Researcher: The surface this binder covers is a patch of helices, strands and loops on a hydrolase from Gammaproteobacteria.

The target's sequence is: MSNIYLFDWGDTLMVDFLEQQGKMCDWPRVEAVDGARDVLKQLSQHNLIYVATNAADSAEADIRLAFERVGLSPYIAGYFCKANLGIGKGTPAFFHKILDILDVEPQAVIMVGDSYDNDIEPALHAGINAIWFNPKQIRLDAHINVKQISHLSQLYS

The starting minibinder, 87 residues long, is: LVEEHSNFIRFVKRKAVRLEAQNAETKMKMDAAKKGSAEYEALSAEYSNLSLKLSTVRAEIAHTRLLLAEAKAVVRANGGEVDDDNV

Modelled complex:
């Protein structure tokens, strides 16, 4: 069964260098997260892959350029951001908008992101599948049961 | 894989035709409405939403065509034959 994957941008697919200012596409250096290229290459063979980001200053073209600089853009079907959706992450409304735009059932969609509060919880509340990318192995409340991975390669077992 | 991508492109192209018609109709209604009215604002929002759907579908087609070309190249490299016709 084909799925749609939504990936967060910063610290999920591309390294978010905290000392840098301005749009990532304009940074002197950009870098993909370890394993990002391999996972996107593998998943894109049978799945559509979108970036879903809370970036305030970057429009779709800026995000695409950043991914082009690290060679990941061939695997990505599109980019959803505040600029083109009119709404940012943090509530299920962001994901409901994406589901409407893509015209798909929530069960066909998997959100992968590093922020539980911005990526995982709102996606789950929107009825979307979610996988928490948690390389630092941050612990949540023991009653919270969410699929998590510590390496992107775990997405294609 | 070649057939999977080809079938997806066919399906999404039909969706694009429907969205193009809807988007054009909404634009016509919006242009005829009184600017600043509640009707105009609702139609403008609908037009923006349809425009995003349409651009998304068009990008899906373009992306999947690239995947299809790569899949055909792999089949040919392994000694197989594929139809050279585009979907």
């Amino acid at each position: 069964m084909s799925n749609i994957y939504l990936f967060d941008w910063g610290d999920t697919l591309m390294v978010d260098f905290l000392e840098q200012q301005g749009k990532m596409c304009d940074w002197p250096r950009v870098e993909a997260v370890d394993g990002a290229r391999d996972v996107l290459k593998q998943l894109s063979q049978h799945n559509l892959i979108y970036v879903a980001t809370n970036a305030a200053d970057s429009a779709e073209a800026d995000i695409r350029l950043a991914f082009e600089r690290v060679g990941l853009s061939p695997y990505i079907a599109g980019y959803f951001c505040k600029a083109n959706l009119g709404i940012g992450k943090g509530t299920p409304a962001f994901f409901h908008k994406i589901l409407d735009i893509l015209d798909v059932e929530p069960q066909a969609v998997i959100m992968v992101g590093d922020s539980y509060d911005n990526d995982i919880e709102p996606a789950l509340h929107a009825g979307i599948n979610a996988i928490w990318f948690n390389p630092k192995q941050i612990r949540l409340d023991a009653h919270i049961n969410v699929k998590q991975i510590s390496h992107l390669s775990q997405l294609y077992s | 894989l070649v057939e999977e991508h080809s079938n997806f492109i066919r399906f999404v192209k039909r969706k694009a035709v429907r969205l193009e018609a809807q988007n054009a109709e909404t634009k016509m209604k919006m242009d005829a409405a009184k600017k600043g009215s509640a009707e105009y604002e609702a139609l403008s929002a609908e037009y923006s939403n349809l425009s995003l759907k349409l651009s998304t579908v068009r990008a899906e087609i373009a992306h999947t065509r690239l995947l299809l070309a790569e899949a055909k190249a792999v089949v040919r490299a392994n000694g197989g034959e594929v139809d050279d016709d585009n979907v």

How do they meet?

Modeller: Mainly through two binder helices. The first reaches target H46, L48 and D103, while the second runs from target K97, D100 and I101 past Y50 to Y75, I76 and A77. Every structure here, and every gain, loss or lack of change, is estimated by computation rather than measured. Each candidate is compared with the reference, the best design so far.

Researcher: What does L67R do? Binder L67, in the second helix, only grazes target S44.

Modeller: It scores above the starting design and becomes the reference. R67 forms a hydrogen bond with the backbone of target P74. Arginine's length and hydrogen-bond donors probably let it use a backbone oxygen that leucine cannot.

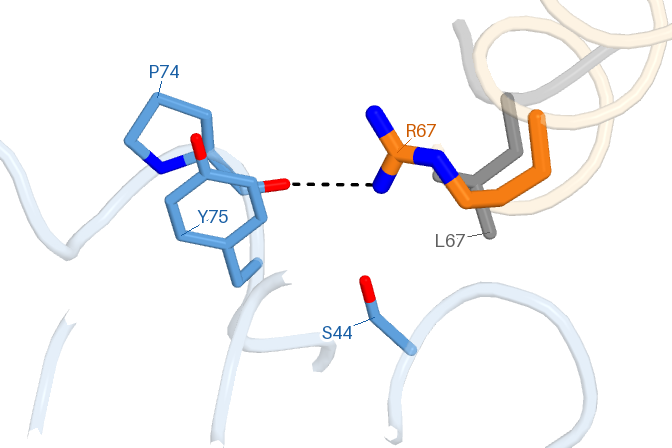
Binder L67R beside target S44, P74 and Y75, with the old side chain gray, the new one orange and target residues blue. Each close-up shows one of several predicted models, with close polar atoms joined by dashes; the text goes by what most predictions agree on, which may be fewer bonds.

Researcher: And E4R, N49D and L52F together? Binder E4 hydrogen-bonds to target H46 and N49 to target K97, while L52 rests against target I101.

Modeller: That candidate ranks far worse. It has no reliable predicted placement, so its contacts cannot be read. D49 might be repelled by nearby target D100, but any of the replacements could be responsible.

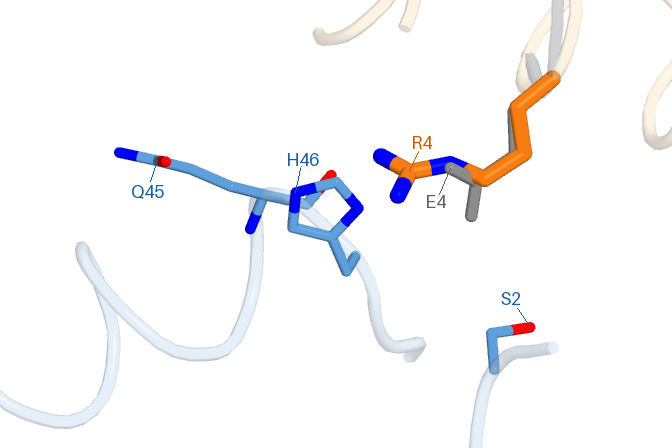
Binder E4R near target S2, Q45 and H46, with the candidate laid onto the reference's pose.

Researcher: What about L1P, N49H and K53R? Besides N49's bond to target K97, binder L1 touches target H46, and K53 lies against target D100 and I101, forming a salt bridge with D100.

Modeller: Computed binding goes down sharply. P1 has no lasting contact, H49 touches and hydrogen-bonds to target D100, and R53 stays on target I101 but moves its salt bridge to target D103. Binder L52 also gains target N84. The lost terminal contact or the redirected bridge may outweigh the gains, though their effects cannot be separated.

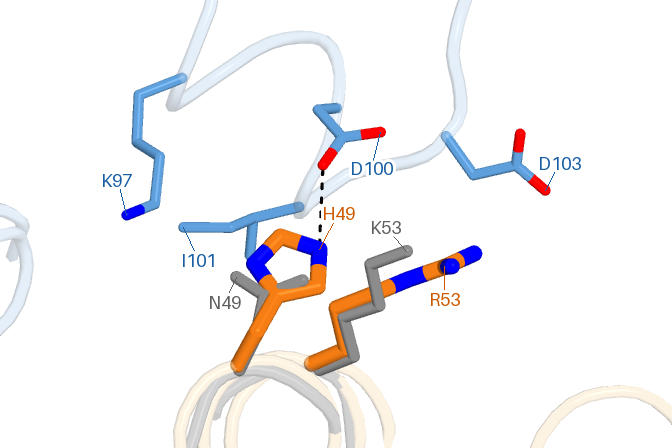
Binder N49H and K53R with target K97, D100, I101 and D103.

Researcher: Suppose only that terminal leucine on target H46 changes, with L1S.

Modeller: The candidate scores below the reference. S1 makes no stable contact, and binder E4 loses its hydrogen bond to target H46. Leucine's nonpolar bulk may steady the start of the first helix.

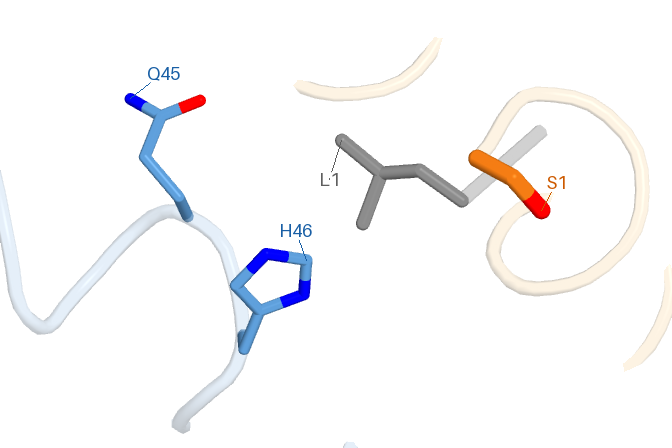
Binder L1S beside target Q45 and H46.

Researcher: How does K53L fare alone, replacing the lysine that touches target I101 and pairs with target D100?

Modeller: It ranks far worse, and the prediction settles on no trustworthy arrangement. Leucine offers nonpolar surface but no charge, which suggests that the salt bridge to target D100 helps position the binder.

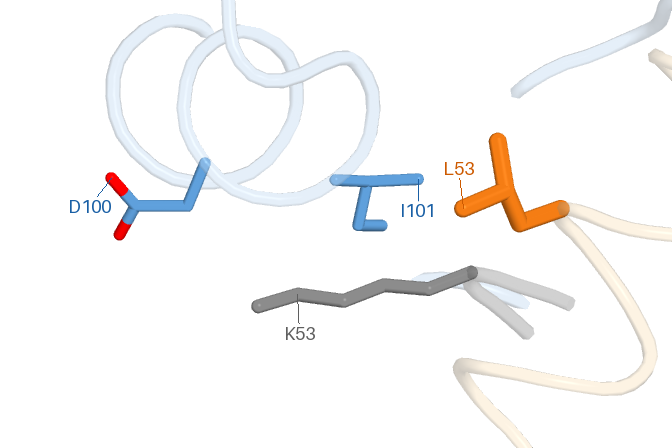
Binder K53L with target D100 and I101.

Researcher: Binder H5, in the first helix, only brushes target Q45. What follows from H5S?

Modeller: Computed binding goes down. S5 holds no persistent contact, and binder R67 loses its bond to the backbone of target P74. Histidine may help seat the helices, but its own faint contact does not explain the result.

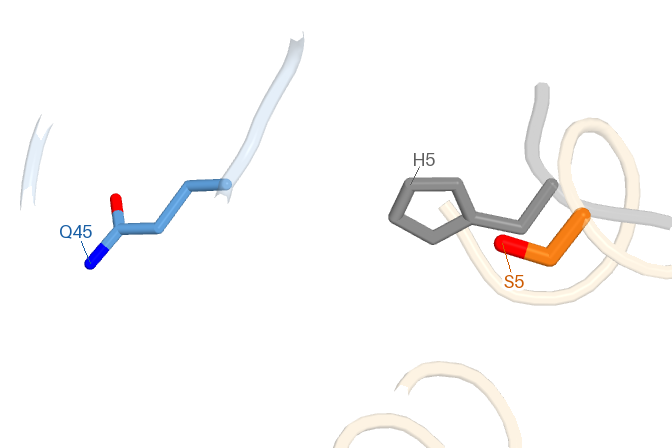
Binder H5S next to target Q45.

Researcher: Take E4T, T56I and H63L. Binder E4 bonds to target H46, T56 touches target I101, and H63 sits against target Y75, I76 and A77.

Modeller: This combination scores far below the reference, with no dependable binding position. It alters separate parts of the interface at once, so no single replacement can be blamed.

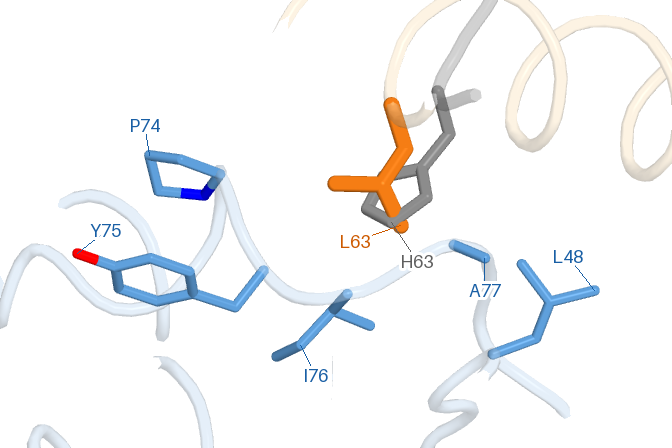
Binder H63L with target L48, P74, Y75, I76 and A77.

Researcher: And T56W by itself, at the threonine touching target I101?

Modeller: Computed binding goes a long way down, and the binder's placement becomes uncertain. Position 56 lies midway along the contacting face of the second helix, where tryptophan is probably too large to fit.

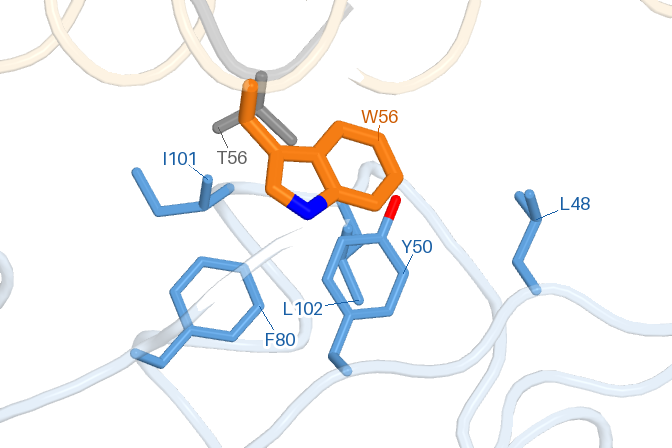
Binder T56W among target L48, Y50, F80, I101 and L102, with the candidate laid onto the reference's pose.

Researcher: What happens with H63F, changing the ring that lies on target Y75, I76 and A77?

Modeller: It ranks better, so the reference now carries H63F and L67R. F63 keeps those neighbours and adds target M1, S44 and L48. Binder H5 and F8 also reach target M1, and T56 reaches target Y50. A somewhat larger, nonpolar ring seems to fill this mostly hydrophobic site better than histidine.

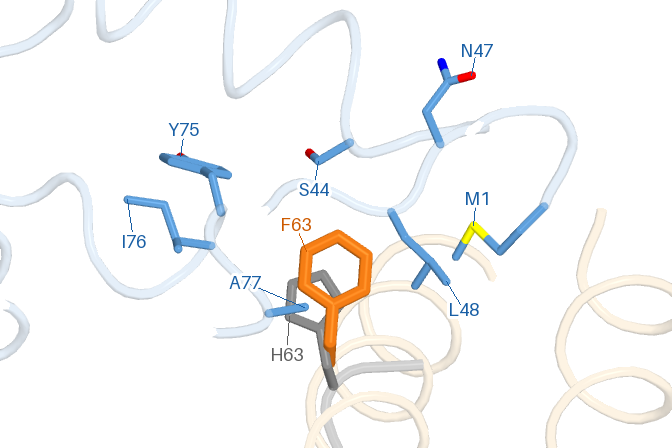
Binder H63F among target M1, S44, N47, L48, Y75, I76 and A77.

Researcher: Next door, binder T64 touches target M1. How about T64F?

Modeller: That one ranks worse. F64 lies against target L48, while binder H5, F8 and F63 all lose target M1. The added bulk probably displaces the target's N-terminus from their shared contact.

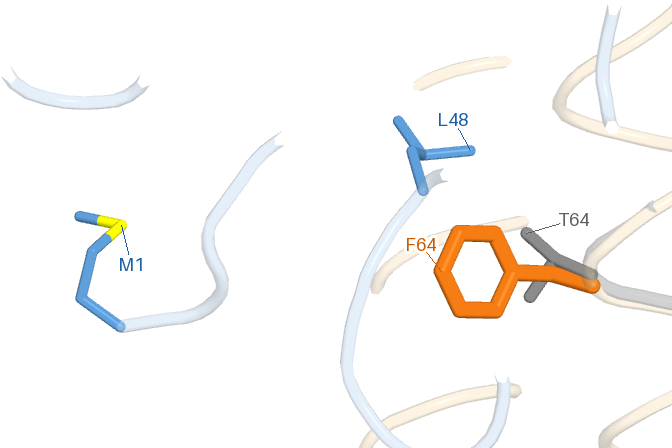
Binder T64F with target M1 and L48.

Researcher: What does F63K do? The phenylalanine contacts target M1, S44, L48 and Y75 through A77.

Modeller: It scores far below the reference. K63 hydrogen-bonds to the backbone of target S44 and touches target L48, but the binder shifts. Its L52 and T56 gain target F80, and T56 also gains target L102, while H5 and F8 leave target M1 and N49 loses a bond to target D100. A flexible, charged chain apparently cannot anchor this site as the ring does.

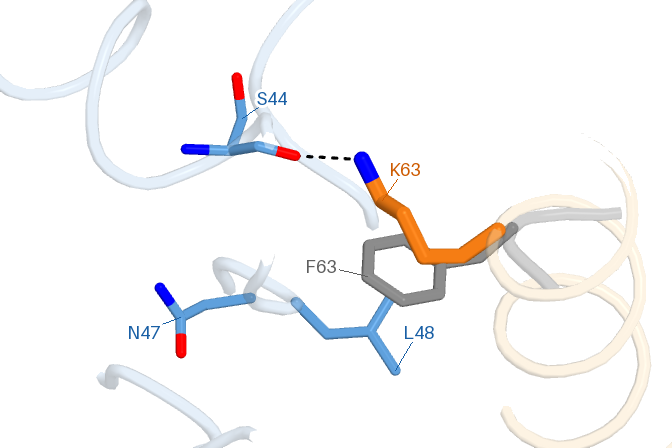
Binder F63K near target S44, N47 and L48, with the old binder laid onto the new pose.

Researcher: Binder E60 leans on target L48 and hydrogen-bonds to target Y50. What comes of E60V?

Modeller: Computed binding goes down steeply. V60 still touches target L48, but the hydrogen bond is gone, and binder H5, F63 and T64 lose target M1. The site probably needs glutamate's reach and its ability to accept a bond from the tyrosine hydroxyl.

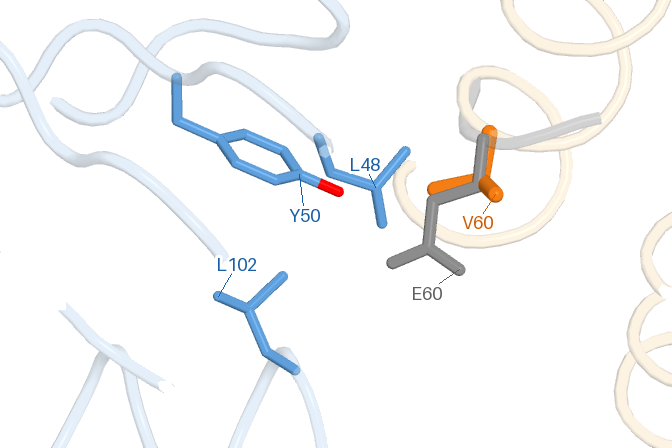
Binder E60V with target L48, Y50 and L102.

Researcher: Consider V12L, L52M and A73E. Binder L52 touches target N84 and I101, while V12 in the first helix and A73 in the second have no regular partner on the target.

Modeller: The candidate scores above the reference and takes its place, with all three replacements kept. M52 retains both contacts and adds target F80 and L85, and binder E60 now also presses against target Y50. L12 and E73 still have no consistent target contact. Methionine's longer, flexible chain plausibly suits this nonpolar patch, but the other replacements could contribute through the binder's own fold.

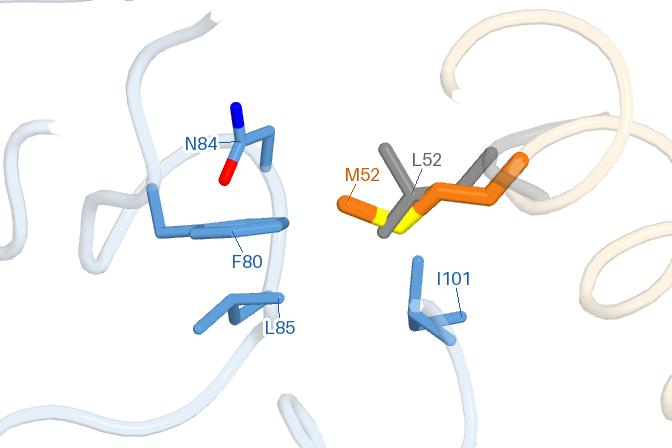
Binder L52M among target F80, N84, L85 and I101.

Researcher: And A59L? That alanine, in the binder's second helix, just skims target A77.

Modeller: It ranks far worse, and no convincing complex emerges. The light contact may mark a tight gap, with room for a methyl group but not for leucine.

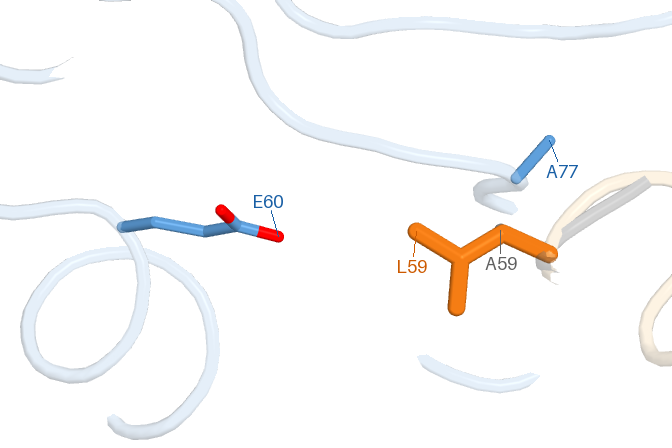
Binder A59L near the target's E60 and A77, with the candidate laid onto the reference's pose.

Researcher: What of K53H, E60I and R67N? Binder K53 pairs with target D100 and touches I101, binder E60 engages target L48 and Y50, and binder R67 touches target S44 and bonds to the backbone of P74.

Modeller: Together they score far below the reference and leave the binder's position unresolved. Losing the salt bridge and the tyrosine bond would fit the results for K53L and E60V. Asparagine may also be too short to reach target P74, but each replacement's share is unknown.

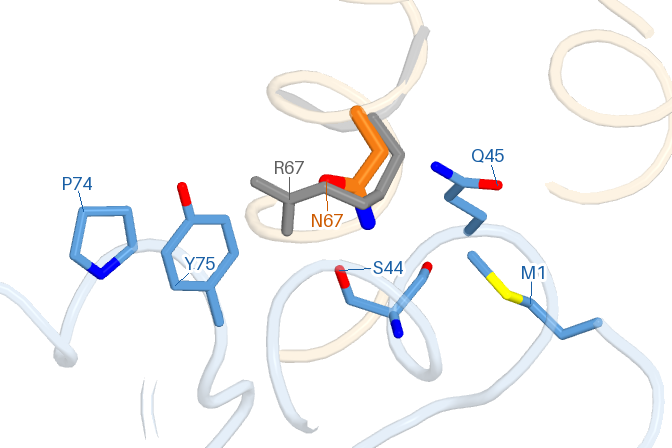
Binder R67N near target M1, S44, Q45, P74 and Y75, with the candidate laid onto the reference's pose.

Researcher: Which design is best overall?

Modeller: The one carrying V12L, L52M, H63F, L67R and A73E. It ranks far better than the start, and its interface is predicted with confidence.

Its sequence is: LVEEHSNFIRFLKRKAVRLEAQNAETKMKMDAAKKGSAEYEALSAEYSNLSMKLSTVRAEIAFTRLRLAEAKEVVRANGGEVDDDNV

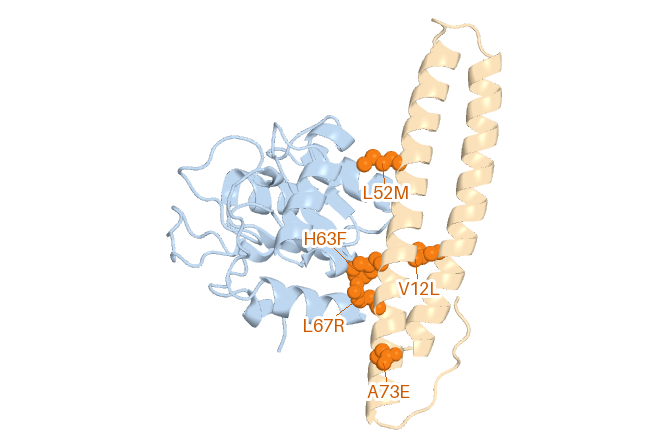
The whole final complex, with the target pale blue, the binder pale orange and side chains that differ from the start as orange spheres.

Researcher: So what does this target want from a binder?

Modeller: The predictions favor a second helix that combines nonpolar packing with well-placed polar bonds. Binder position 63 does best with a nonpolar aromatic ring against target L48 and Y75 through A77. Methionine at 52 fits target F80, L85 and I101, though its benefit is not isolated. The favored polar side chains are long: lysine at 53 for target D100, glutamate at 60 for target Y50, and arginine at 67 for the backbone of target P74.

Around these, binder N49 bonds to target K97 and D100, and L66 touches target P74. From the first helix, H5 bonds to the backbone of target Q45, F8 covers target M1 and L48, and K15 pairs with target D103.

The predictions favor keeping binder positions 56, 59 and 64 small. They disfavor lysine at 63, nonpolar replacements at 53 or 60, and trimming positions 1 or 5 to serine.